Interviewer: The target is a lipocalin-like domain-containing protein: MMIKKSNDKFFILLLSLILVISCRNPVKETLRGNWIIQSMNHDSEDILHTLEANMMSFHKNGECSFARTSKDRLGLGSWYFIKDTLVIDGGISPFSGKYLVEVKTDEDEVLIHLRSAETDIKATKMLLSF

The starting antibody Fv, numbered sequentially along each chain, is: VH: QVQLQQSDAELVKPGASVKISCKASGYTFTSRSMHWAKQKPEQGLEWIGYISTGKGTTKYNEKFKGKATLTADKSSSTAYMQLNSLTSEDSAVYFCKRSDGLHWGQGTTLTVSS VL: DIQMTQSPASLSVSVGETVTITCRASENININLAWYQQKQGKSPQLLVYAASLLVDGVPSRFSGSGSGTQYSLKINSLQSEDFGSYYCQHRFARIMTFGGGTRLEIK

Folding the sequences together gives this model.
């Protein structure tokens, strides 16, 4: 009786820890912050030089900021995940789309590669953003 | 609060070696690489190299290969730079700095006296 | 290797003036650029990262700009505490290159 009660408390604590870990998306946590865009192709064309600033930001509240272009003067959007797919909704922005996300982390070097049907982005995380 | 505390100034003879320490506190030592820089009097800053404090891997500015050796001790949260075969050209202030540039050691003055 | 050419090497200016310091990279460094201030006998202090982002606590009279190979640090309405040396730094993939520095002196 007491052993079962003690095991139930440890089991509940362990389940709570597992559930917290299981509910977190480590890619989503890594994506939050500020990024320097190192390369960007849209419709197979290198468009990095068309950006007003080679930066993008993913905020905790589901908002994101992009470099403005001549066509997209706002440089704002929303972001969220559907399972493992990153969705960026920035209207007519070349940043809009559904992305496969690959993350490489080596201590303070964090790189992402975002690939959608139209857009390919490689970026490095700003060290001051974490 | 983050602090990088360097070892005291050194006065050494040509041909000797010296080992400068940089003790980190206030953050997880293995979460950031450590960089080293040289500054001669009235001159600019030169990057020497870095050490990955978690893995121990290093990379050096070509100018300092063979001159500088970077190591780290995770148990003491201390980075080290050894300088070999010292000449008067090695007389300078040496800084450790965290990879993000927000935190620098106070500098260690090395004087190589002939 | 990337080379950073900083100009001018020195300036004599008065409090209240506006100063622009430039840094040219030998190749496109894609805003992977920082600016540091170093006062006599002290360690450098980071002012600007990613070419244009101010570190928290840096006065708004400082601004960074640039892209590609050309970058600038501007100090509006210079204050007495702004005198010292300024360095640009390129950093990418853990490799760093400092500019030659600019010494800012009171006239």
């Amino acid at each position: 009786m007491m052993i079962k009660k003690s095991n139930d408390k440890f089991f509940i604590l362990l389940l709570s820890l597992i559930l917290v870990i299981s509910c977190r998306n480590p890619v989503k946590e890594t994506l939050r912050g500020n990024w320097i865009i190192q390369s960007m192709n849209h419709d197979s064309e290198d468009i990095l030089h068309t950006l007003e600033a080679n930066m993008m930001s993913f905020h905790k509240n589901g908002e994101c900021s992009f470099a403005r272009t001549s066509k997209d003067r706002l440089g704002l959007g929303s972001w969220y995940f559907i399972k493992d797919t990153l969705v960026i909704d920035g209207g007519i922005s070349p940043f809009s789309g559904k992305y496969l996300v690959e993350v490489k982390t080596d201590e303070d070097e964090v790189l992402i590669h975002l690939r959608s049907a139209e857009t390919d982005i490689k970026a490095t995380k700003m060290l001051l953003s974490f | 609060q983050v602090q990088l505390q360097q070892s005291d100034a050194e006065l050494v003879k040509p041909g000797a070696s010296v080992k400068i320490s940089c003790k980190a506190s206030g953050y997880t030592f293995t979460s950031r690489s450590m960089h080293w820089a040289k500054q001669k009097p009235e001159q600019g800053l030169e990057w020497i190299g870095y050490i990955s404090t978690g893995k121990g891997t290093t990379k050096y500015n070509e100018k300092f290969k063979g001159k500088a050796t970077l190591t780290a001790d995770k148990s003491s949260s201390t980075a080290y730079m050894q300088l070999n075969s010292l000449t008067s050209e090695d007389s300078a202030v040496y800084f450790c700095k965290r990879s993000d540039g927000l935190h620098w050691g106070q500098g260690t003055t090395l004087t190589v006296s002939s | 290797d990337i080379q950073m050419t900083q100009s001018p090497a020195s300036l004599s200016v008065s409090v209240g003036e506006t100063v622009t310091i430039t840094c040219r990279a030998s190749e496109n460094i894609n805003i992977n650029l920082a600016w540091y201030q170093q006062k006599q006998g002290k360690s450098p202090q980071l002012l600007v990262y990613a070419a244009s982002l101010l570190v928290d606590g840096v006065p708004s009279r400082f601004s960074g700009s640039g892209s590609g190979t050309q970058y600038s640090l501007k100090i509006n309405s210079l204050q007495s505490e702004d005198f010292g040396s300024y360095y640009c730094q390129h950093r990418f993939a853990r490799i760093m290159t400092f500019g030659g520095g600019t010494r800012l002196e009171i006239k």

Designer: Every structure and every effect on binding discussed here is a computed prediction, with nothing measured.

Interviewer: Tell me if L:F92P, in the light chain, compromises binding.

Designer: Yes, predicted binding is severely compromised. L:F92 in CDR-L3 rests against the target's Q38, and with proline the antibody has no reliable placement. Losing the aromatic ring or constraining the loop's backbone could be responsible. The starting design remains the incumbent.

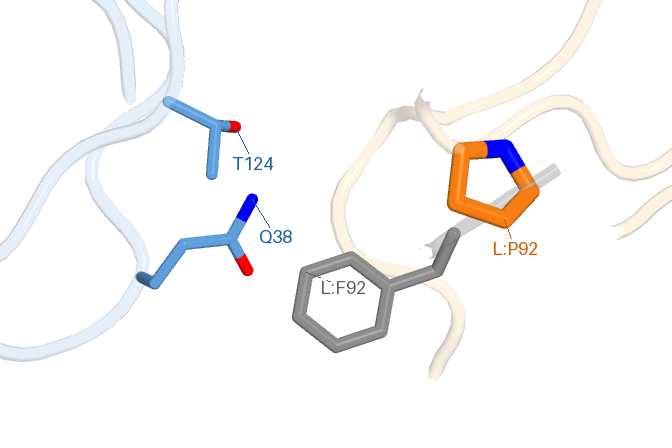
L:F92P near target Q38 and T124, with the old side chain gray, the new one orange and target residues, named without a chain prefix, blue. The close-ups each come from a single predicted structure, whose polar contacts are dashed; only those that persist from model to model count as bonds in the text.

Interviewer: What is the expected effect of L:L53R?

Designer: It is expected to diminish binding. Leucine at this CDR-L2 position lies against the target's M126, whereas arginine only grazes N34, M55 and M126. A charged tip is probably a poor match for these methionines.

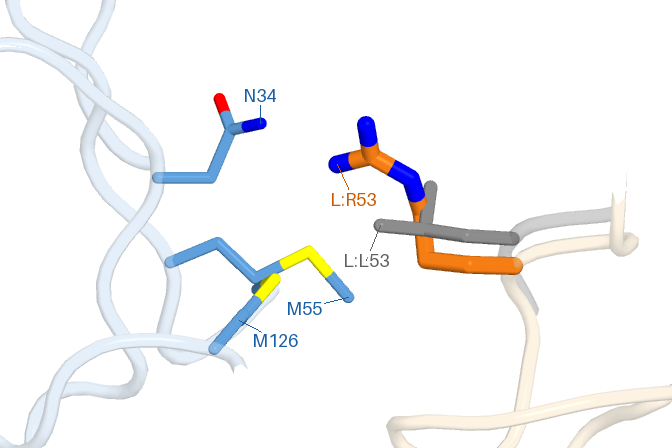
L:L53R beside target N34, M55 and M126.

Interviewer: And L:L53W: a help, a hindrance, or neither?

Designer: A predicted hindrance. Tryptophan contacts both M55 and M126, but L:A50 loses its contact with M126. The large ring may crowd its neighbors, which suggests that size matters here as well as hydrophobicity. Leucine stays.

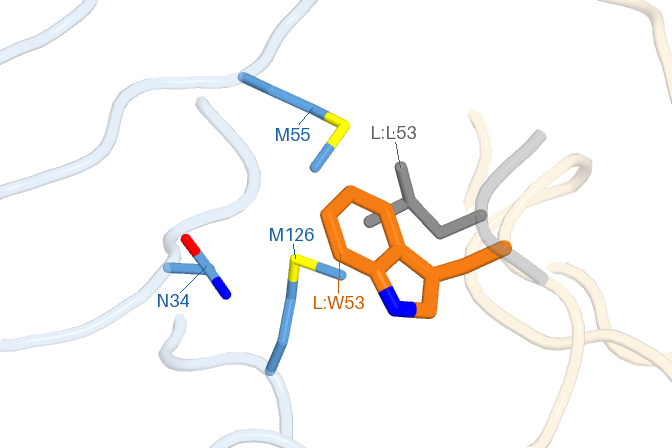
L:L53W beside target N34, M55 and M126.

Interviewer: Does L:R94N compromise binding?

Designer: Yes, modelled binding weakens. The CDR-L3 arginine forms salt bridges with the target's D106, E107 and D108, hydrogen-bonds to the D106 backbone and touches E109. Asparagine keeps only the E109 contact. In the heavy chain, H:T53, H:G54 and H:K55 also lose their bonds to this acidic loop, although H:S52 gains packing against E107 and L:L53 against F130. The loop seems to favor a long, positively charged partner.

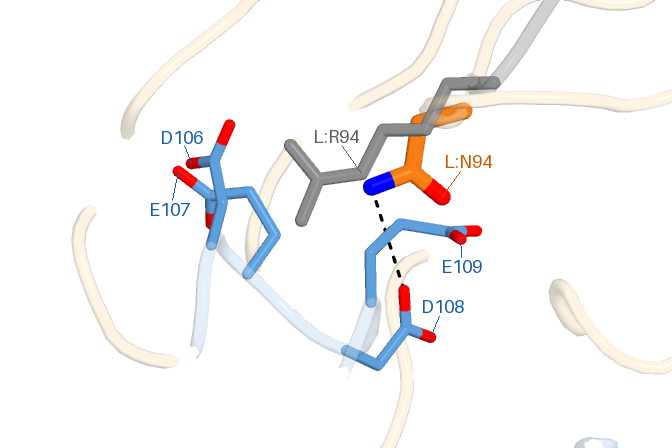
L:R94N with target D106, E107, D108 and E109.

Interviewer: What should I expect from H:S99I?

Designer: It is expected to enhance binding, and this variant becomes the incumbent. The CDR-H3 serine hydrogen-bonds to D108. Isoleucine gives up that bond but fits against both D108 and L127, and the H:S33 backbone gains a hydrogen bond to D108. The H:T53 bond to E107 goes, as does the packing of L:N30 on N54 and L:A50 on M126. The trade plausibly works because L127 gains a nonpolar neighbor while D108 finds another polar partner.

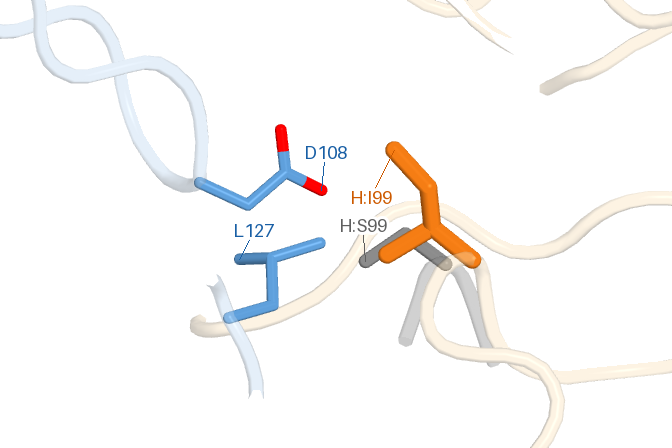
H:S99I with target D108 and L127.

Interviewer: What is your verdict on H:Y50K, H:S52Y and H:T53P together?

Designer: A predicted help, and all three CDR-H2 mutations are carried forward. H:Y50 has no consistent contact, whereas lysine forms a salt bridge with E107. At H:52, serine's hydrogen bond to E107 gives way to a tyrosine lying against E107 and D108. H:T53 only brushes E107, and proline makes no lasting contact.

Elsewhere, H:T57 gains a hydrogen bond to E107 and L:A50 returns to M126. L:N32 loses its bond to Q38, L:F92 its packing there, and L:R94 its bond to the D106 backbone. Charge pairing and broader coverage of the acidic loop may explain the gain, but this variant cannot apportion the credit.

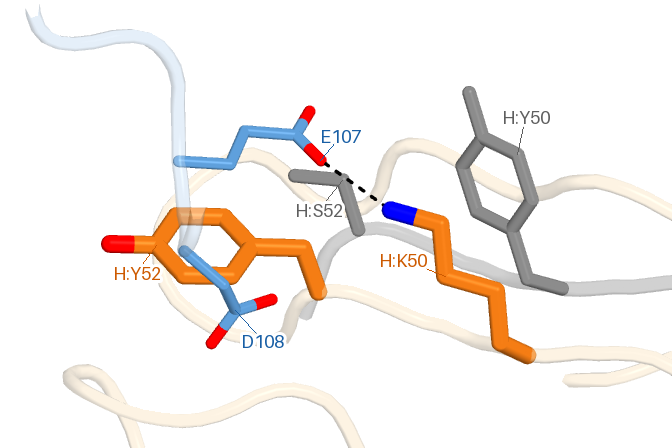
H:S52Y and H:Y50K with target E107 and D108.

Interviewer: Tell me if combining L:I31V, L:L53K and L:R94Q compromises binding.

Designer: Yes, predicted binding falls sharply. Valine in CDR-L1 keeps isoleucine's contacts with I36 and M55 but loses N54. Lysine at L:53 keeps M126 but loses M55. Glutamine at L:94 cannot form the salt bridge to D106 and merely skims the acidic loop. Each mutation gives something up, so none can be singled out.

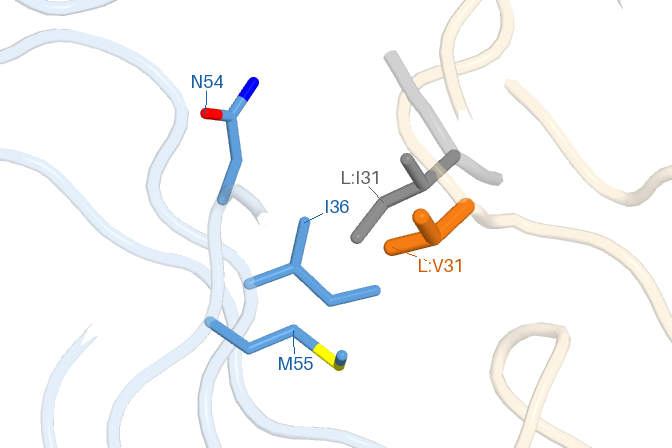
L:I31V with target I36, N54 and M55.

Interviewer: What is the expected effect of H:S33M, H:D100A and L:R94K together?

Designer: They are expected to diminish binding greatly, and no dependable bound arrangement emerges. In the incumbent, H:S33 in CDR-H1 hydrogen-bonds to D108 through backbone and side chain, H:D100 lies against L127 and L128, and L:R94 pairs with D106. Methionine removes a hydroxyl, alanine shortens a side chain, and lysine keeps the charge in a different shape. Any of these could contribute.

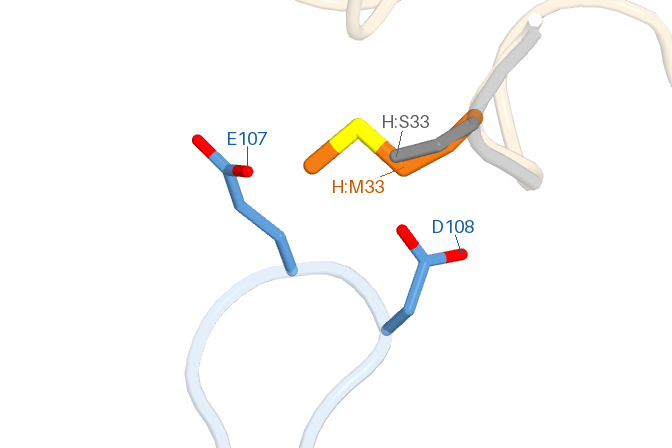
H:S33M near target E107 and D108, with the variant laid onto the incumbent's pose.

Interviewer: Is L:N32R a help, a hindrance, or neither?

Designer: A help in the prediction, making this the new incumbent. The CDR-L1 asparagine hardly reaches I36 and Q38 on a target strand. Arginine lies along I36 and hydrogen-bonds to Q38. Its long aliphatic stem and polar tip appear to suit a hydrophobic residue with an amide close by.

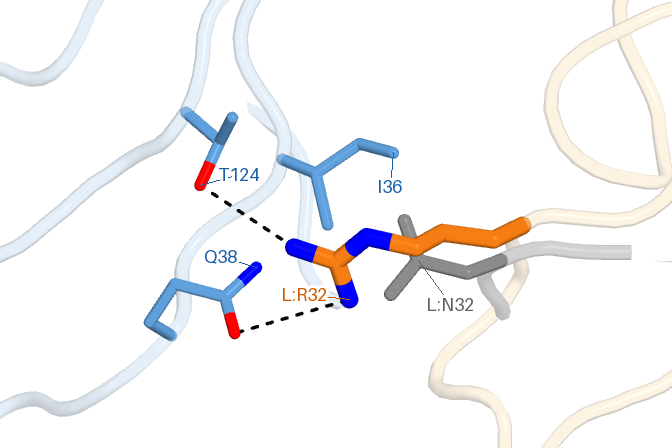
L:N32R with target I36, Q38 and T124.

Interviewer: Does H:Y52K compromise binding?

Designer: Yes, modelled binding is badly compromised. Tyrosine covers E107 and D108, while lysine stays against E107 and forms salt bridges with D106 and D108. Around it, H:K50 switches from E107 to D108, H:T57 loses its bond to E107, and H:S33 loses its backbone bond to D108, though H:G54 gains one to E107. The added charge apparently cannot make up for the missing ring and the rearranged network.

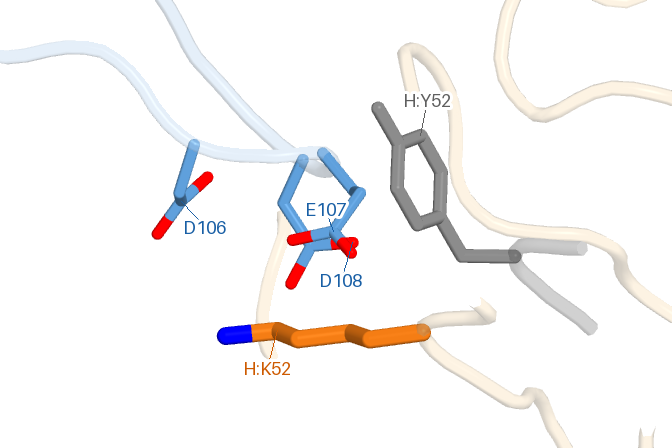
H:Y52K with target D106, E107 and D108.

Interviewer: What do you expect from H:Y52L?

Designer: Much weaker predicted binding. Leucine keeps the packing against E107 but not D108. H:K50 gains a salt bridge to D108, but the links from H:T57 to E107, L:R32 to I36 and L:R94 to E109 are lost. Hydrophobicity alone does not seem to replace tyrosine's broad, flat side chain.

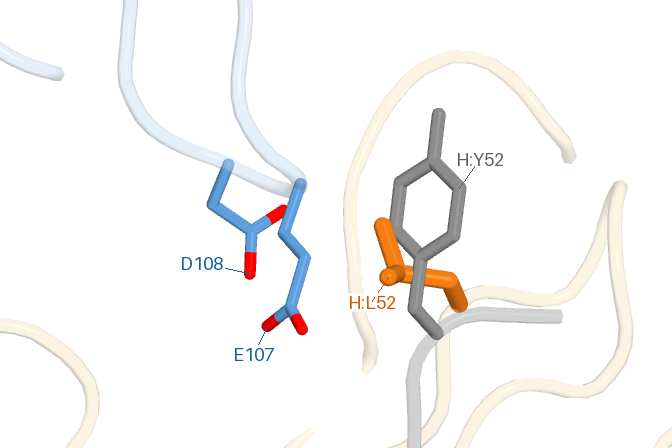
H:Y52L with target E107 and D108.

Interviewer: Your verdict on H:R98V, L:Y49F and L:S52G together?

Designer: A major predicted hindrance. H:R98 in CDR-H3 has no persistent contact, whereas valine meets the target's F130. Phenylalanine at framework position L:49 keeps tyrosine's contacts with M126 and L128, and glycine in CDR-L2 removes serine's faint touch on M55 and T69.

H:Y27 also reaches F130, H:R32 bonds to the S129 backbone, and the L:R94 backbone bonds to E109. Meanwhile, H:I99 leaves D108, L:R32 leaves I36 and L:A93 leaves E109. The antibody may be shifting toward the target's C-terminus at the expense of established packing, but the responsible mutation is unclear.

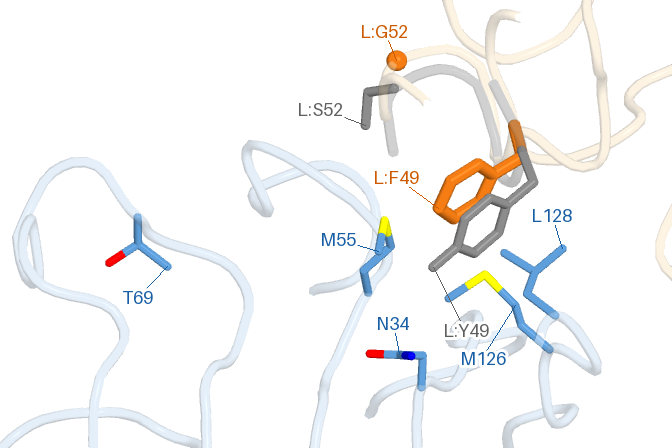
L:Y49F and L:S52G with target N34, M55, T69, M126 and L128.

Interviewer: Tell me if H:I99M compromises binding.

Designer: Yes, it is predicted to weaken it. Methionine retains the L127 contact but loses D108, and the contacts of L:R32 with I36 and L:A93 with E109 also disappear. Compact, branched isoleucine probably fills this space better than a flexible, unbranched chain.

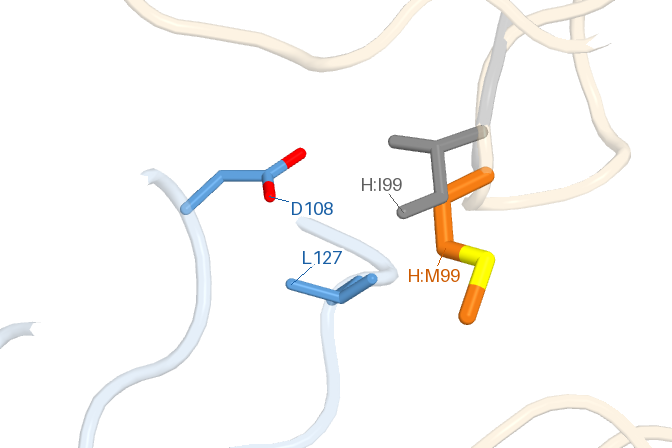
H:I99M with target D108 and L127.

Interviewer: What is the expected effect of H:Y52S, which restores the starting residue?

Designer: It is expected to diminish binding greatly. Serine touches E107 but no longer covers D108. As with lysine, H:K50 switches to D108, H:T57 releases E107 and the H:S33 backbone releases D108. New backbone bonds from H:S33 and H:G54 to E107 do not appear to compensate. This reversal isolates the tyrosine from the mutations it arrives with, and indicates that the incumbent depends on it.

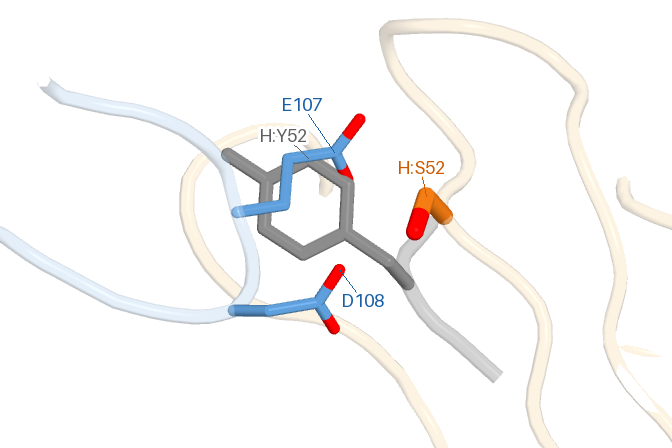
H:Y52S with target E107 and D108.

Interviewer: Does L:Y49R help, hinder, or do neither?

Designer: It strongly hinders predicted binding. Tyrosine spans M126 and L128, while arginine holds only L128. L:R32 also comes away from I36, and L:R94 loses its salt bridge with E109. This hydrophobic stretch likely suits an aromatic face better than a charged group.

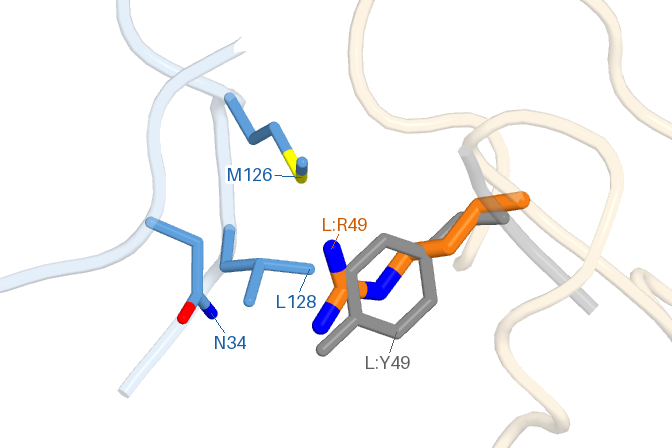
L:Y49R with target N34, M126 and L128.

Interviewer: Is binding compromised by H:D100G?

Designer: Yes, severely, according to the prediction. The CDR-H3 aspartate sits against L127 and L128, whereas glycine only grazes them and S129. L:N30 gains packing against N54, but L:R32 loses I36, L:Y49 loses M126 and L:A93 loses E109. Removing the side chain may both leave a gap and loosen the loop.

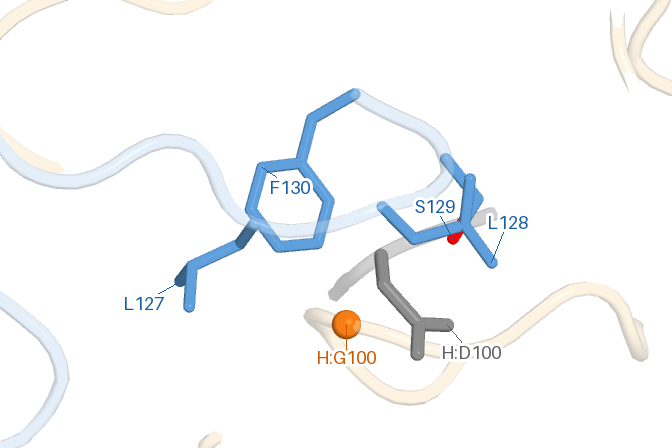
H:D100G with target L127, L128, S129 and F130.

Interviewer: What should I expect from L:R32Y?

Designer: A large drop in predicted binding. Like arginine, tyrosine contacts I36 and hydrogen-bonds to Q38, and it adds a bond to T124. The only contact lost is between L:A93 and E109, so the contacts do not readily explain a drop this large.

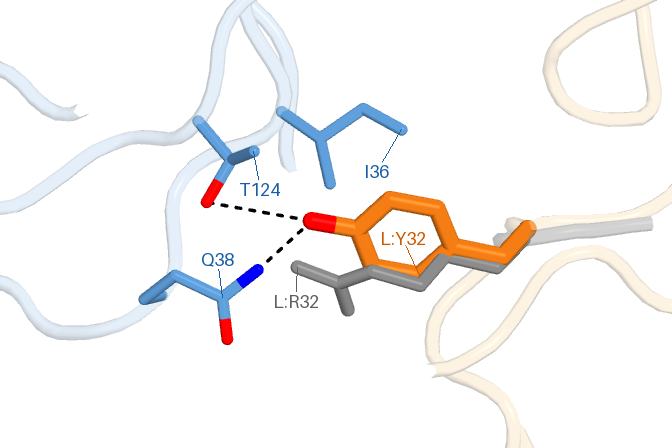
L:R32Y with target I36, Q38 and T124.

Interviewer: Which design comes out best overall?

Designer: The incumbent carrying H:Y50K, H:S52Y, H:T53P, H:S99I and L:N32R. Its interface is confidently modelled, and its predicted binding is far better than the starting design's. Its sequence is: VH: QVQLQQSDAELVKPGASVKISCKASGYTFTSRSMHWAKQKPEQGLEWIGKIYPGKGTTKYNEKFKGKATLTADKSSSTAYMQLNSLTSEDSAVYFCKRIDGLHWGQGTTLTVSS VL: DIQMTQSPASLSVSVGETVTITCRASENINIRLAWYQQKQGKSPQLLVYAASLLVDGVPSRFSGSGSGTQYSLKINSLQSEDFGSYYCQHRFARIMTFGGGTRLEIK

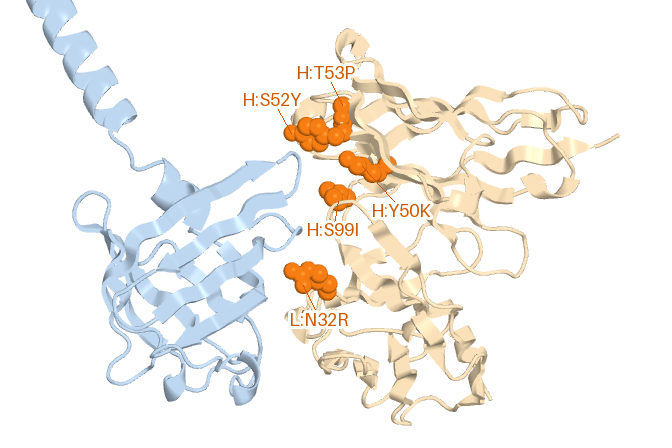
The whole final complex, with the target pale blue, the binder pale orange and side chains that differ from the start as orange spheres.

Interviewer: What does this target want from a binder?

Designer: At the acidic loop from D106 to E109, the predictions favor positive charges at H:50, H:55 and L:94, with hydrogen bonds from H:S33 and H:T57. Shape matters there too: tyrosine at H:52 does far better than lysine, leucine or serine, and isoleucine at H:99 links D108 to L127.

Around M55 and M126 to L128, they favor tyrosine at L:49, a moderately sized hydrophobic residue like leucine at L:53, and a side chain such as aspartate at H:100. Beside I36 and Q38, they prefer arginine at L:32 to asparagine or tyrosine.

They argue against arginine facing the methionines, tryptophan at L:53, proline at L:92, glycine at H:100 and a short neutral residue at L:94. They also caution against choosing a mutation just because it adds a salt bridge or hydrogen bond, since contacts nearby can be lost in exchange.